Biochemist: The target is a phage tail assembly protein: MNKNNQPAAPVVKLVTPMTRTGGDITEIAITSVLKQAGSLRGLKVYDVLTSSYDSLVILLPRVTSPALTSDEIARMDTWDFCQLANAVVDFLQPNSEPNQADTDATLSVAPLTK

The starting antibody Fv, with heavy (HC) and light (LC) chains each numbered sequentially, is: VH: QVQLQESGPGLVKPSETLSLTCTVSGFFINFRFWHWVRQAPGKGLEWLGVIFASGLTSYNTPFTSRLTISVDTSKNQFSLKLSSVTAADTAVYYCARQRFYYLDHWGQGTLVTVSS VL: EIVLTQSPDFQSVTPKEKVTITCRASQSVDDDLHWYQQKPDQSPKLLIKHASELASGIPSRFSGSGSGTDFTLTINSLEAEDAATYYCQQNSPRFTTFGQGTKLEIK

Backbone model:
């Protein structure tokens, strides 16, 4: 009956649980709001994809469950911040598993400069 | 089309430093987790460590004193240095990309032999 | 450290048989248990992610099940090309571990 609730939303398991009234947060989900262009309003896609702190501190409250605050993001374990940054990138990028795209030749390196 | 390619010397003398580079093409290295995994001949997969492109690392416990993983975002590469090698470090070395919590892309692997 | 223990270490198999490989974790990993296939002289290839989800391009004769500590990889009607070594893997947020491997050979 819940086929509309696809379970593919990435869940980040925190190395360092965050304290809130009513209990610790141990996991944070990236929500499907991120698929909507409006979640990126006021942000440069380049800065989001390269995990700029200033961009992510604005984006993560919009797209996390439980919704994070900017103060919580500023105080979170750096490893957990990197996990959230990675989850955003994973969410926004198409699946590129080798079995789908093994026919293409190696392309030139396209380094990203901040 | 994401591709990872290991490179470096295939022969390293005992007590020296093993140095490998993984070149990533078709994907930007920024803000992902990148892994090194090795496999001694006839043995299983052994995880060495991981780097987030900002430079944050985690190493498998036996390697913490000898292993350095680093990233060069301008070259879209990440690297492995393993110091004070012995014959036990002879293995095929793989680089791999993390997606969520699994390794979705692997390099072809490069054999490194530690021998006089 | 979370230890992954596979069973069996080795199995000689006949084509068309159903083959079952197990992976047991020393602590719960929820559903974050992934399976890889490695053919001789090749890199590992992602087979199953999140315990039961087939990776893209993987034949439907492969399936995975389990959660928590006990996981199973099943090959329904083995083909000769499935002769390989199979590894389970988990990522406890900073440390990745692999099972010791299960080698399948054709009789």
């Amino acid at each position: 009956m819940n086929k509309n609730n696809q379970p593919a939303a990435p869940v980040v398991k925190l190395v360092t649980p965050m304290t809130r009234t009513g209990g610790d947060i141990t996991e944070i989900a990236i929500t499907s709001v991120l698929k909507q262009a409006g979640s990126l309003r006021g942000l440069k896609v380049y800065d989001v994809l390269t995990s700029s702190y200033d961009s992510l501190v604005i984006l993560l409250p919009r797209v996390t469950s439980p919704a994070l605050t900017s103060d919580e993001i500023a105080r979170m374990d750096t490893w957990d911040f990197c996990q959230l940054a990675n989850a955003v990138v994973d969410f926004l990028q198409p699946n590129s598993e080798p079995n789908q795209a093994d026919t293409d030749a190696t392309l030139s390196v396209a380094p990203l400069t901040k | 089309q994401v591709q990872l390619q290991e490179s470096g010397p295939g022969l390293v003398k005992p007590s020296e430093t093993l140095s490998l580079t993984c070149t990533v093409s078709g994907f930007f290295i920024n803000f992902r987790f990148w892994h090194w995994v090795r496999q001694a001949p006839g043995k299983g997969l052994e995880w060495l460590g991981v780097i987030f492109a900002s430079g944050l690392t985690s190493y498998n416990t036996p390697f913490t004193s000898r292993l350095t993983i680093s990233v060069d975002t301008s070259k879209n590469q990440f690297s492995l240095k393993l110091s004070s090698v012995t014959a036990a470090d002879t293995a095929v070395y793989y680089c791999a990309r993390q997606r969520f919590y699994y390794l979705d892309h692997w390099g072809q692997g490069t054999l490194v032999t530690v021998s006089s | 450290e979370i230890v992954l223990t596979q069973s069996p270490d080795f199995q000689s198999v006949t084509p068309k048989e159903k083959v079952t490989i197990t992976c047991r974790a020393s602590q719960s990993v929820d559903d974050d248990l992934h399976w890889y296939q490695q053919k001789p002289d090749q890199s590992p290839k992602l087979l199953i992610k999140h315990a039961s989800e087939l990776a893209s391009g993987i034949p439907s004769r492969f399936s995975g099940s389990g959660s928590g500590t006990d996981f199973t990889l099943t090959i329904n009607s083995l083909e000769a090309e499935d002769a390989a070594t199979y590894y389970c893997q988990q990522n406890s947020p900073r440390f990745t571990t692999f099972g010791q491997g299960t080698k399948l050979e054709i009789k």

All structures here, and all verdicts on whether a mutation strengthens, weakens or maintains binding, are computed rather than measured.

What happens with R to W at HC position 97 and R to Y at LC position 94?

Structural biologist: Predicted binding is about the same, so the starting sequence remains the working design. HC W97 rests against target S96 instead of hydrogen-bonding to it. LC Y94 still meets target V15 and W79, adding a hydrogen bond to the latter's backbone. The pose shifts, and gains and losses may cancel.

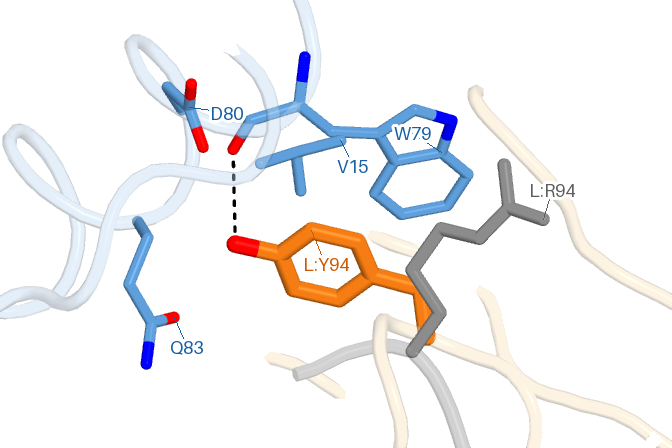
R to Y at LC position 94, with the old side chain gray, the new one orange, and target V15, W79, D80 and Q83 blue. Throughout, dashed lines are the polar contacts of just the one model drawn; the discussion ignores those that don't recur across predictions.

Biochemist: How about F to I at HC position 31, L to V at HC position 56 and F to Y at HC position 100?

Structural biologist: This candidate is predicted to bind better and becomes the working design. HC I31 settles against target L49, T50 and V89, which phenylalanine only grazed. HC V56 keeps leucine's partners. HC Y100 stays on target P10 and adds a hydrogen bond to the backbone of target D90. Closer hydrophobic fit and the extra bond may both help, but their effects aren't separated.

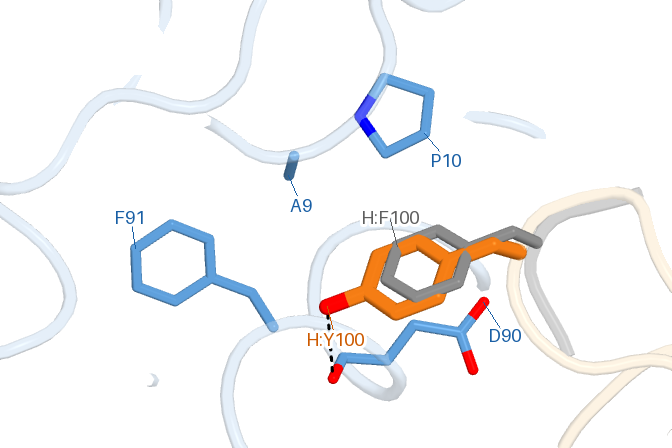
F to Y at HC position 100, beside target A9, P10, D90 and F91.

Biochemist: And F to Y at HC position 52 with S to R at LC position 56?

Structural biologist: The prediction hardly changes, and neither is kept. HC Y52 replaces packing on target S51 with a hydrogen bond. LC R56 retains the backbone bond to target E97 and lies against target E97 and N99 instead of Q100.

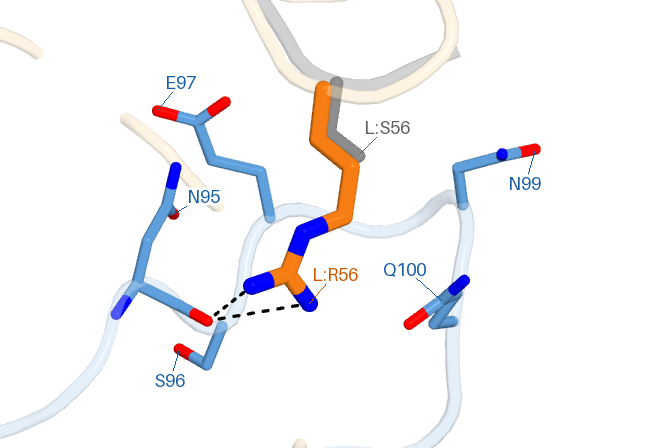
S to R at LC position 56, near target E97, N99 and Q100.

Biochemist: What about R to N at HC position 99 and A to L at LC position 55?

Structural biologist: That pair is predicted to bind far worse and is dropped. HC R99 hydrogen-bonds to the target backbone at D90, Q93 and P94, whereas the shorter asparagine scarcely reaches the target. LC L55 gains contact with target P98, but the pose moves and neighboring hydrogen bonds disappear. Losing the arginine is the likelier cause.

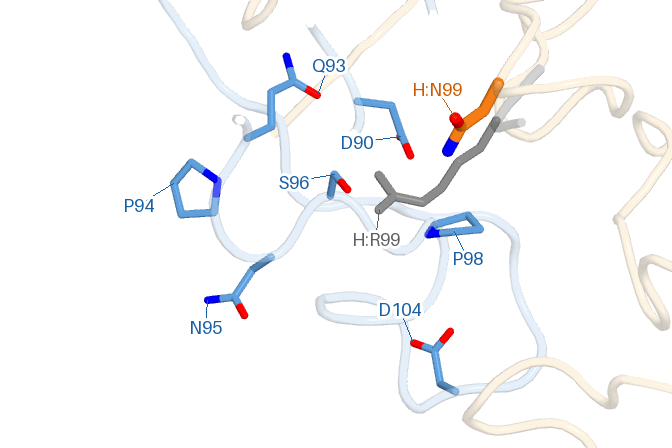
R to N at HC position 99, with target D90, Q93, P94 and S96.

Biochemist: What comes of E to T at LC position 53 and S to Y at LC position 92?

Structural biologist: Better binding is predicted, so both join the working design. Where serine had no stable contact, LC Y92 lies against target K13 and hydrogen-bonds to the backbone of target L14. LC position 53 only brushes the target either way, so the tyrosine plausibly matters more, though it isn't tested alone.

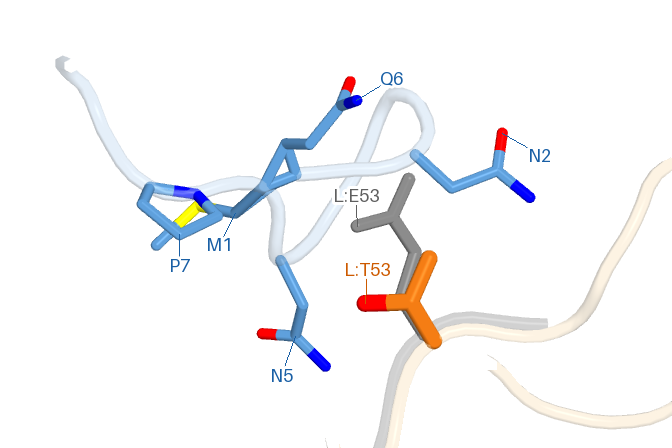
E to T at LC position 53, near target M1, N5, Q6 and P7.

Biochemist: And R to K at HC position 99 alone?

Structural biologist: Lysine is predicted to bind worse, so arginine stays. The backbone of target D90 and Q93 loses its hydrogen bonds from this position, and the pose shifts. Positive charge appears insufficient: arginine's guanidinium reaches farther and can bridge several carbonyls.

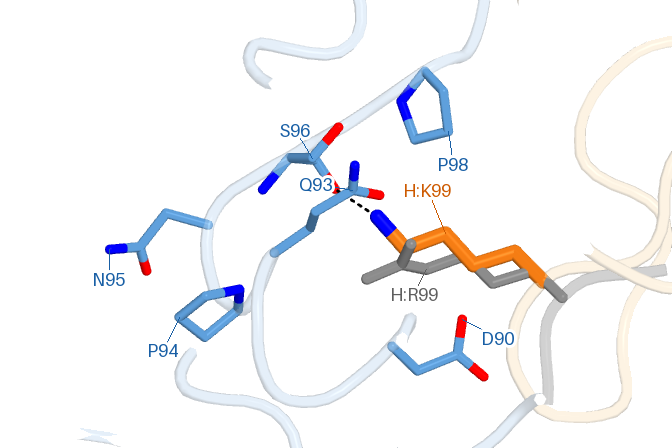
R to K at HC position 99, beside target D90, Q93 and S96.

Biochemist: Take R to W at HC position 32, Y to F at HC position 100 and T to E at LC position 53. How do they fare?

Structural biologist: Predicted binding is worse, and none is retained. HC W32 trades a salt bridge to target D90 and a hydrogen bond to target Q93 for packing. HC F100 touches more residues but loses its hydrogen bonds, while LC E53 meets target P7. With the pose also moving, no single mutation can be blamed.

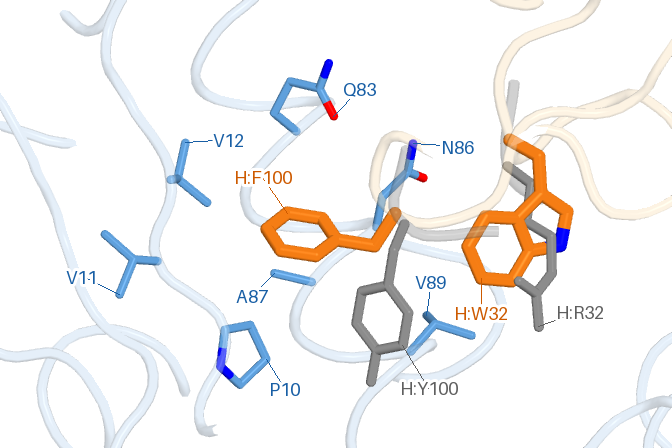
Y to F at HC position 100 and R to W at HC position 32, among target P10, V12, N86 and V89.

Biochemist: What of F to V at HC position 28, D to T at HC position 104 and P to L at LC position 93?

Structural biologist: This candidate is expected to bind worse and is set aside. HC position 28 switches from target A110 to L107, and HC position 104 remains peripheral. LC L93 gains target K13 but loses proline's backbone bond to target W79. Neighboring LC Y92 also loses its hydrogen bond, so proline may help shape that loop.

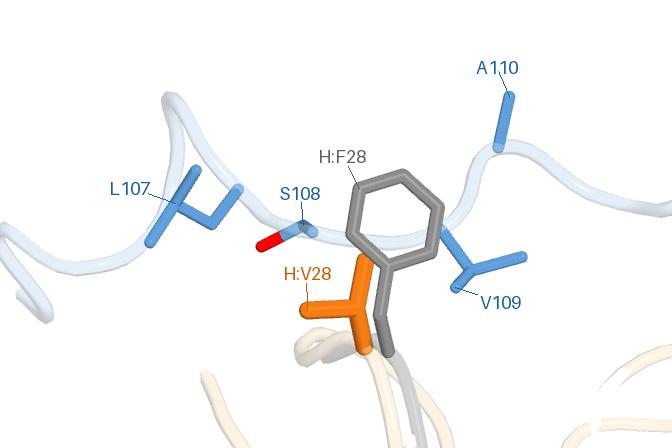
F to V at HC position 28, alongside target L107 through A110.

Biochemist: How do F to W at HC position 33 and L to N at LC position 54 do?

Structural biologist: They are predicted to bind worse, leaving the working design unchanged. HC W33 keeps phenylalanine's partners, target W79, C82, Q83 and N86, and even hydrogen-bonds to Q83. LC position 54 has no lasting contact either way. Hydrogen bonds rearrange elsewhere, but the contacts don't clearly explain the decline.

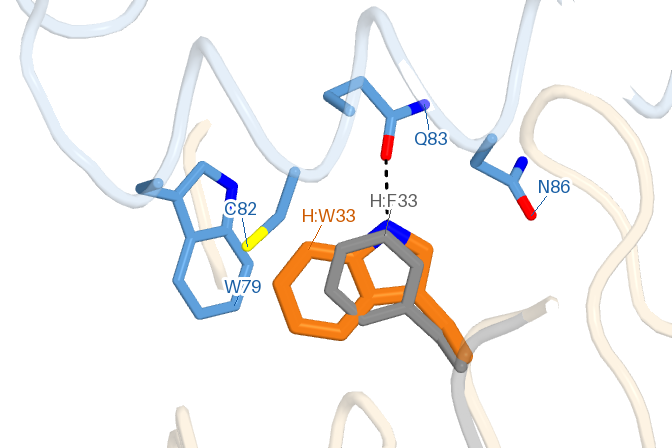
F to W at HC position 33, against target W79, C82, Q83 and N86.

Biochemist: And I to L at HC position 31 with Y to L at LC position 92?

Structural biologist: Worse binding is predicted, so both are discarded. HC L31 keeps target L49 but exchanges T50 and V89 for L107. LC L92 still touches target K13, without the bond to target L14. Either loss could contribute.

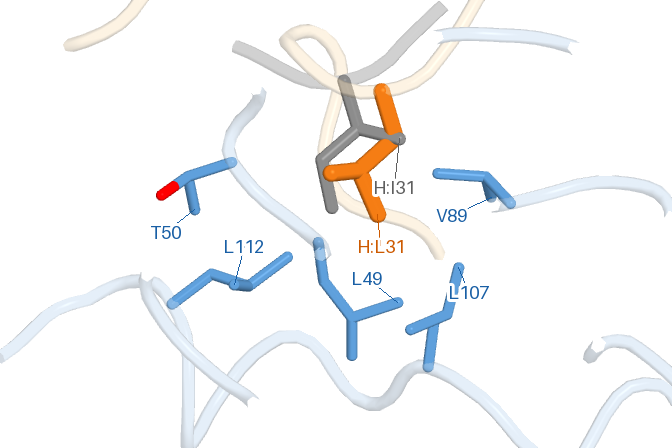
I to L at HC position 31, with target L49, T50, V89 and L107.

Biochemist: What follows from R to G at HC position 32 and T to W at LC position 96?

Structural biologist: The pair is predicted to bind better and is carried forward. HC G32 gives up the salt bridge to target D90 and the bond to target Q93, and LC position 96 makes no persistent contact before or after. HC Y101 gains a bond to the backbone of target V11, but contacts hardly account for the improvement.

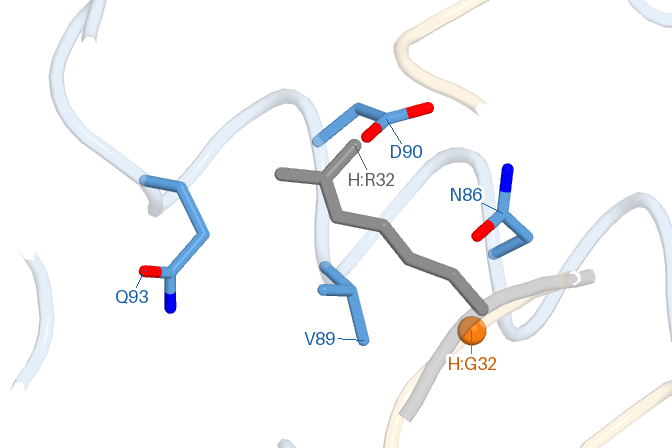
R to G at HC position 32, near target N86, V89, D90 and Q93.

Biochemist: What about Y to L at HC position 100?

Structural biologist: Predicted binding is essentially level, and tyrosine stays. Leucine preserves the packing on target P10 and D90 and its own backbone's bond to D90. It loses the second bond there but reaches target A87 and Q83, so an aromatic ring seems optional.

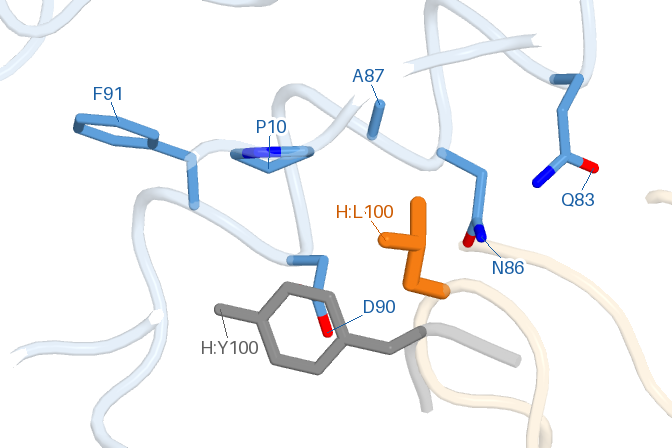
Y to L at HC position 100, among target P10, Q83, A87 and D90.

Biochemist: And I to L at HC position 31, now with P to G at LC position 93?

Structural biologist: This candidate is predicted to bind much worse and isn't kept. HC L31 again loses target V89, this time gaining target L112. LC position 93 only skims the target with either residue, though glycine might loosen the loop. The contacts alone don't explain so large a drop.

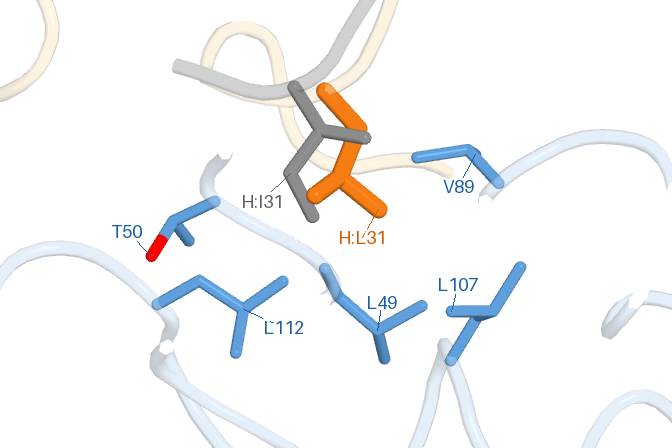
I to L at HC position 31, beside target L49, T50, V89 and L112.

Biochemist: How about F to L at HC position 52 and V to F at LC position 29?

Structural biologist: Far worse binding is predicted, so the working design stands. HC L52 keeps target C82 but moves from target S51 to W79, and LC F29 loses a faint contact with target K13. The pose shifts, and HC R99 loses its packing and backbone bond at target D90. Either size change might disturb how the antibody sits.

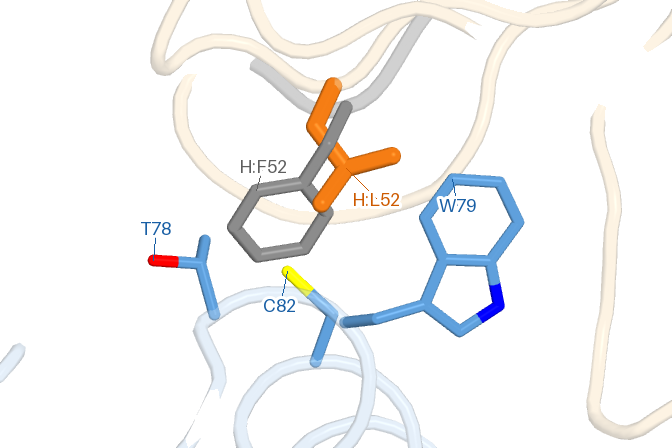
F to L at HC position 52, with the old binder overlaid on the new pose, near target T78, W79 and C82.

Biochemist: What does S to T at HC position 54 do?

Structural biologist: It is predicted to bind better and enters the working design. Serine grazes target C82, while threonine lightly touches target T50 and S51. The pose adjusts and HC F52 gains target A85, so the added methyl group may act indirectly.

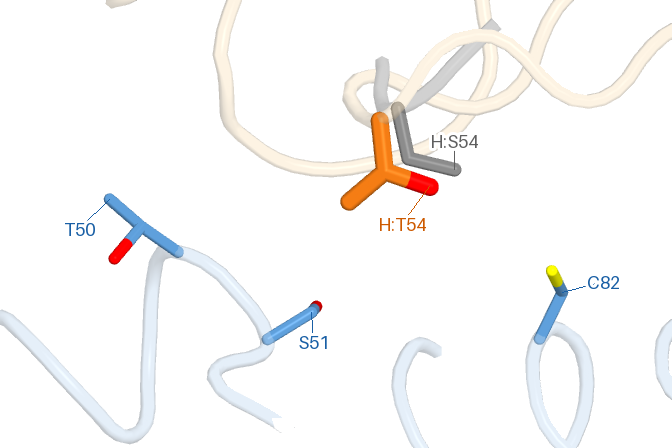
S to T at HC position 54, near target T50, S51 and C82.

Biochemist: Which design comes out best overall?

Structural biologist: That one, which is predicted to bind far better than the start, with a confidently modelled interface. It carries HC I31, G32, T54, V56 and Y100, plus LC T53, Y92 and W96: VH: QVQLQESGPGLVKPSETLSLTCTVSGFFINIGFWHWVRQAPGKGLEWLGVIFATGVTSYNTPFTSRLTISVDTSKNQFSLKLSSVTAADTAVYYCARQRYYYLDHWGQGTLVTVSS VL: EIVLTQSPDFQSVTPKEKVTITCRASQSVDDDLHWYQQKPDQSPKLLIKHASTLASGIPSRFSGSGSGTDFTLTINSLEAEDAATYYCQQNYPRFWTFGQGTKLEIK

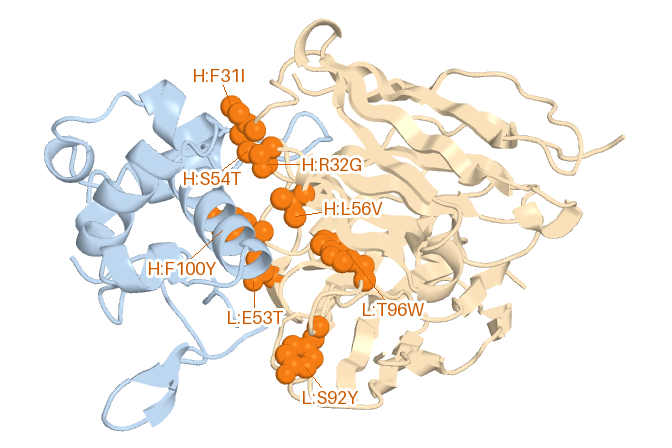
The whole final complex, with the target pale blue, the binder pale orange and side chains differing from the start as orange spheres.

Biochemist: So what does this target want from a binder?

Structural biologist: The predictions favor hydrophobic side chains on its helices: branched HC I31 on target L49, T50 and V89, and HC F33, F52 and V56 around target W79 and C82. They favor arginine at HC position 99, bonding to the target backbone at D90, Q93 and P94, beside tyrosine or leucine at HC position 100 on target P10. Target K13 is met by acidic LC D30 and D32 and aromatic LC Y92, and target E97 by basic LC K49, although those salt bridges go untested. Threonine is preferred to serine at HC position 54.

The clearest thing to avoid is replacing HC R99, even with lysine. Leucine at HC position 31 or 52, tryptophan at HC position 32 or 33, and loss of LC P93 also look unfavorable, though each appears only alongside other mutations.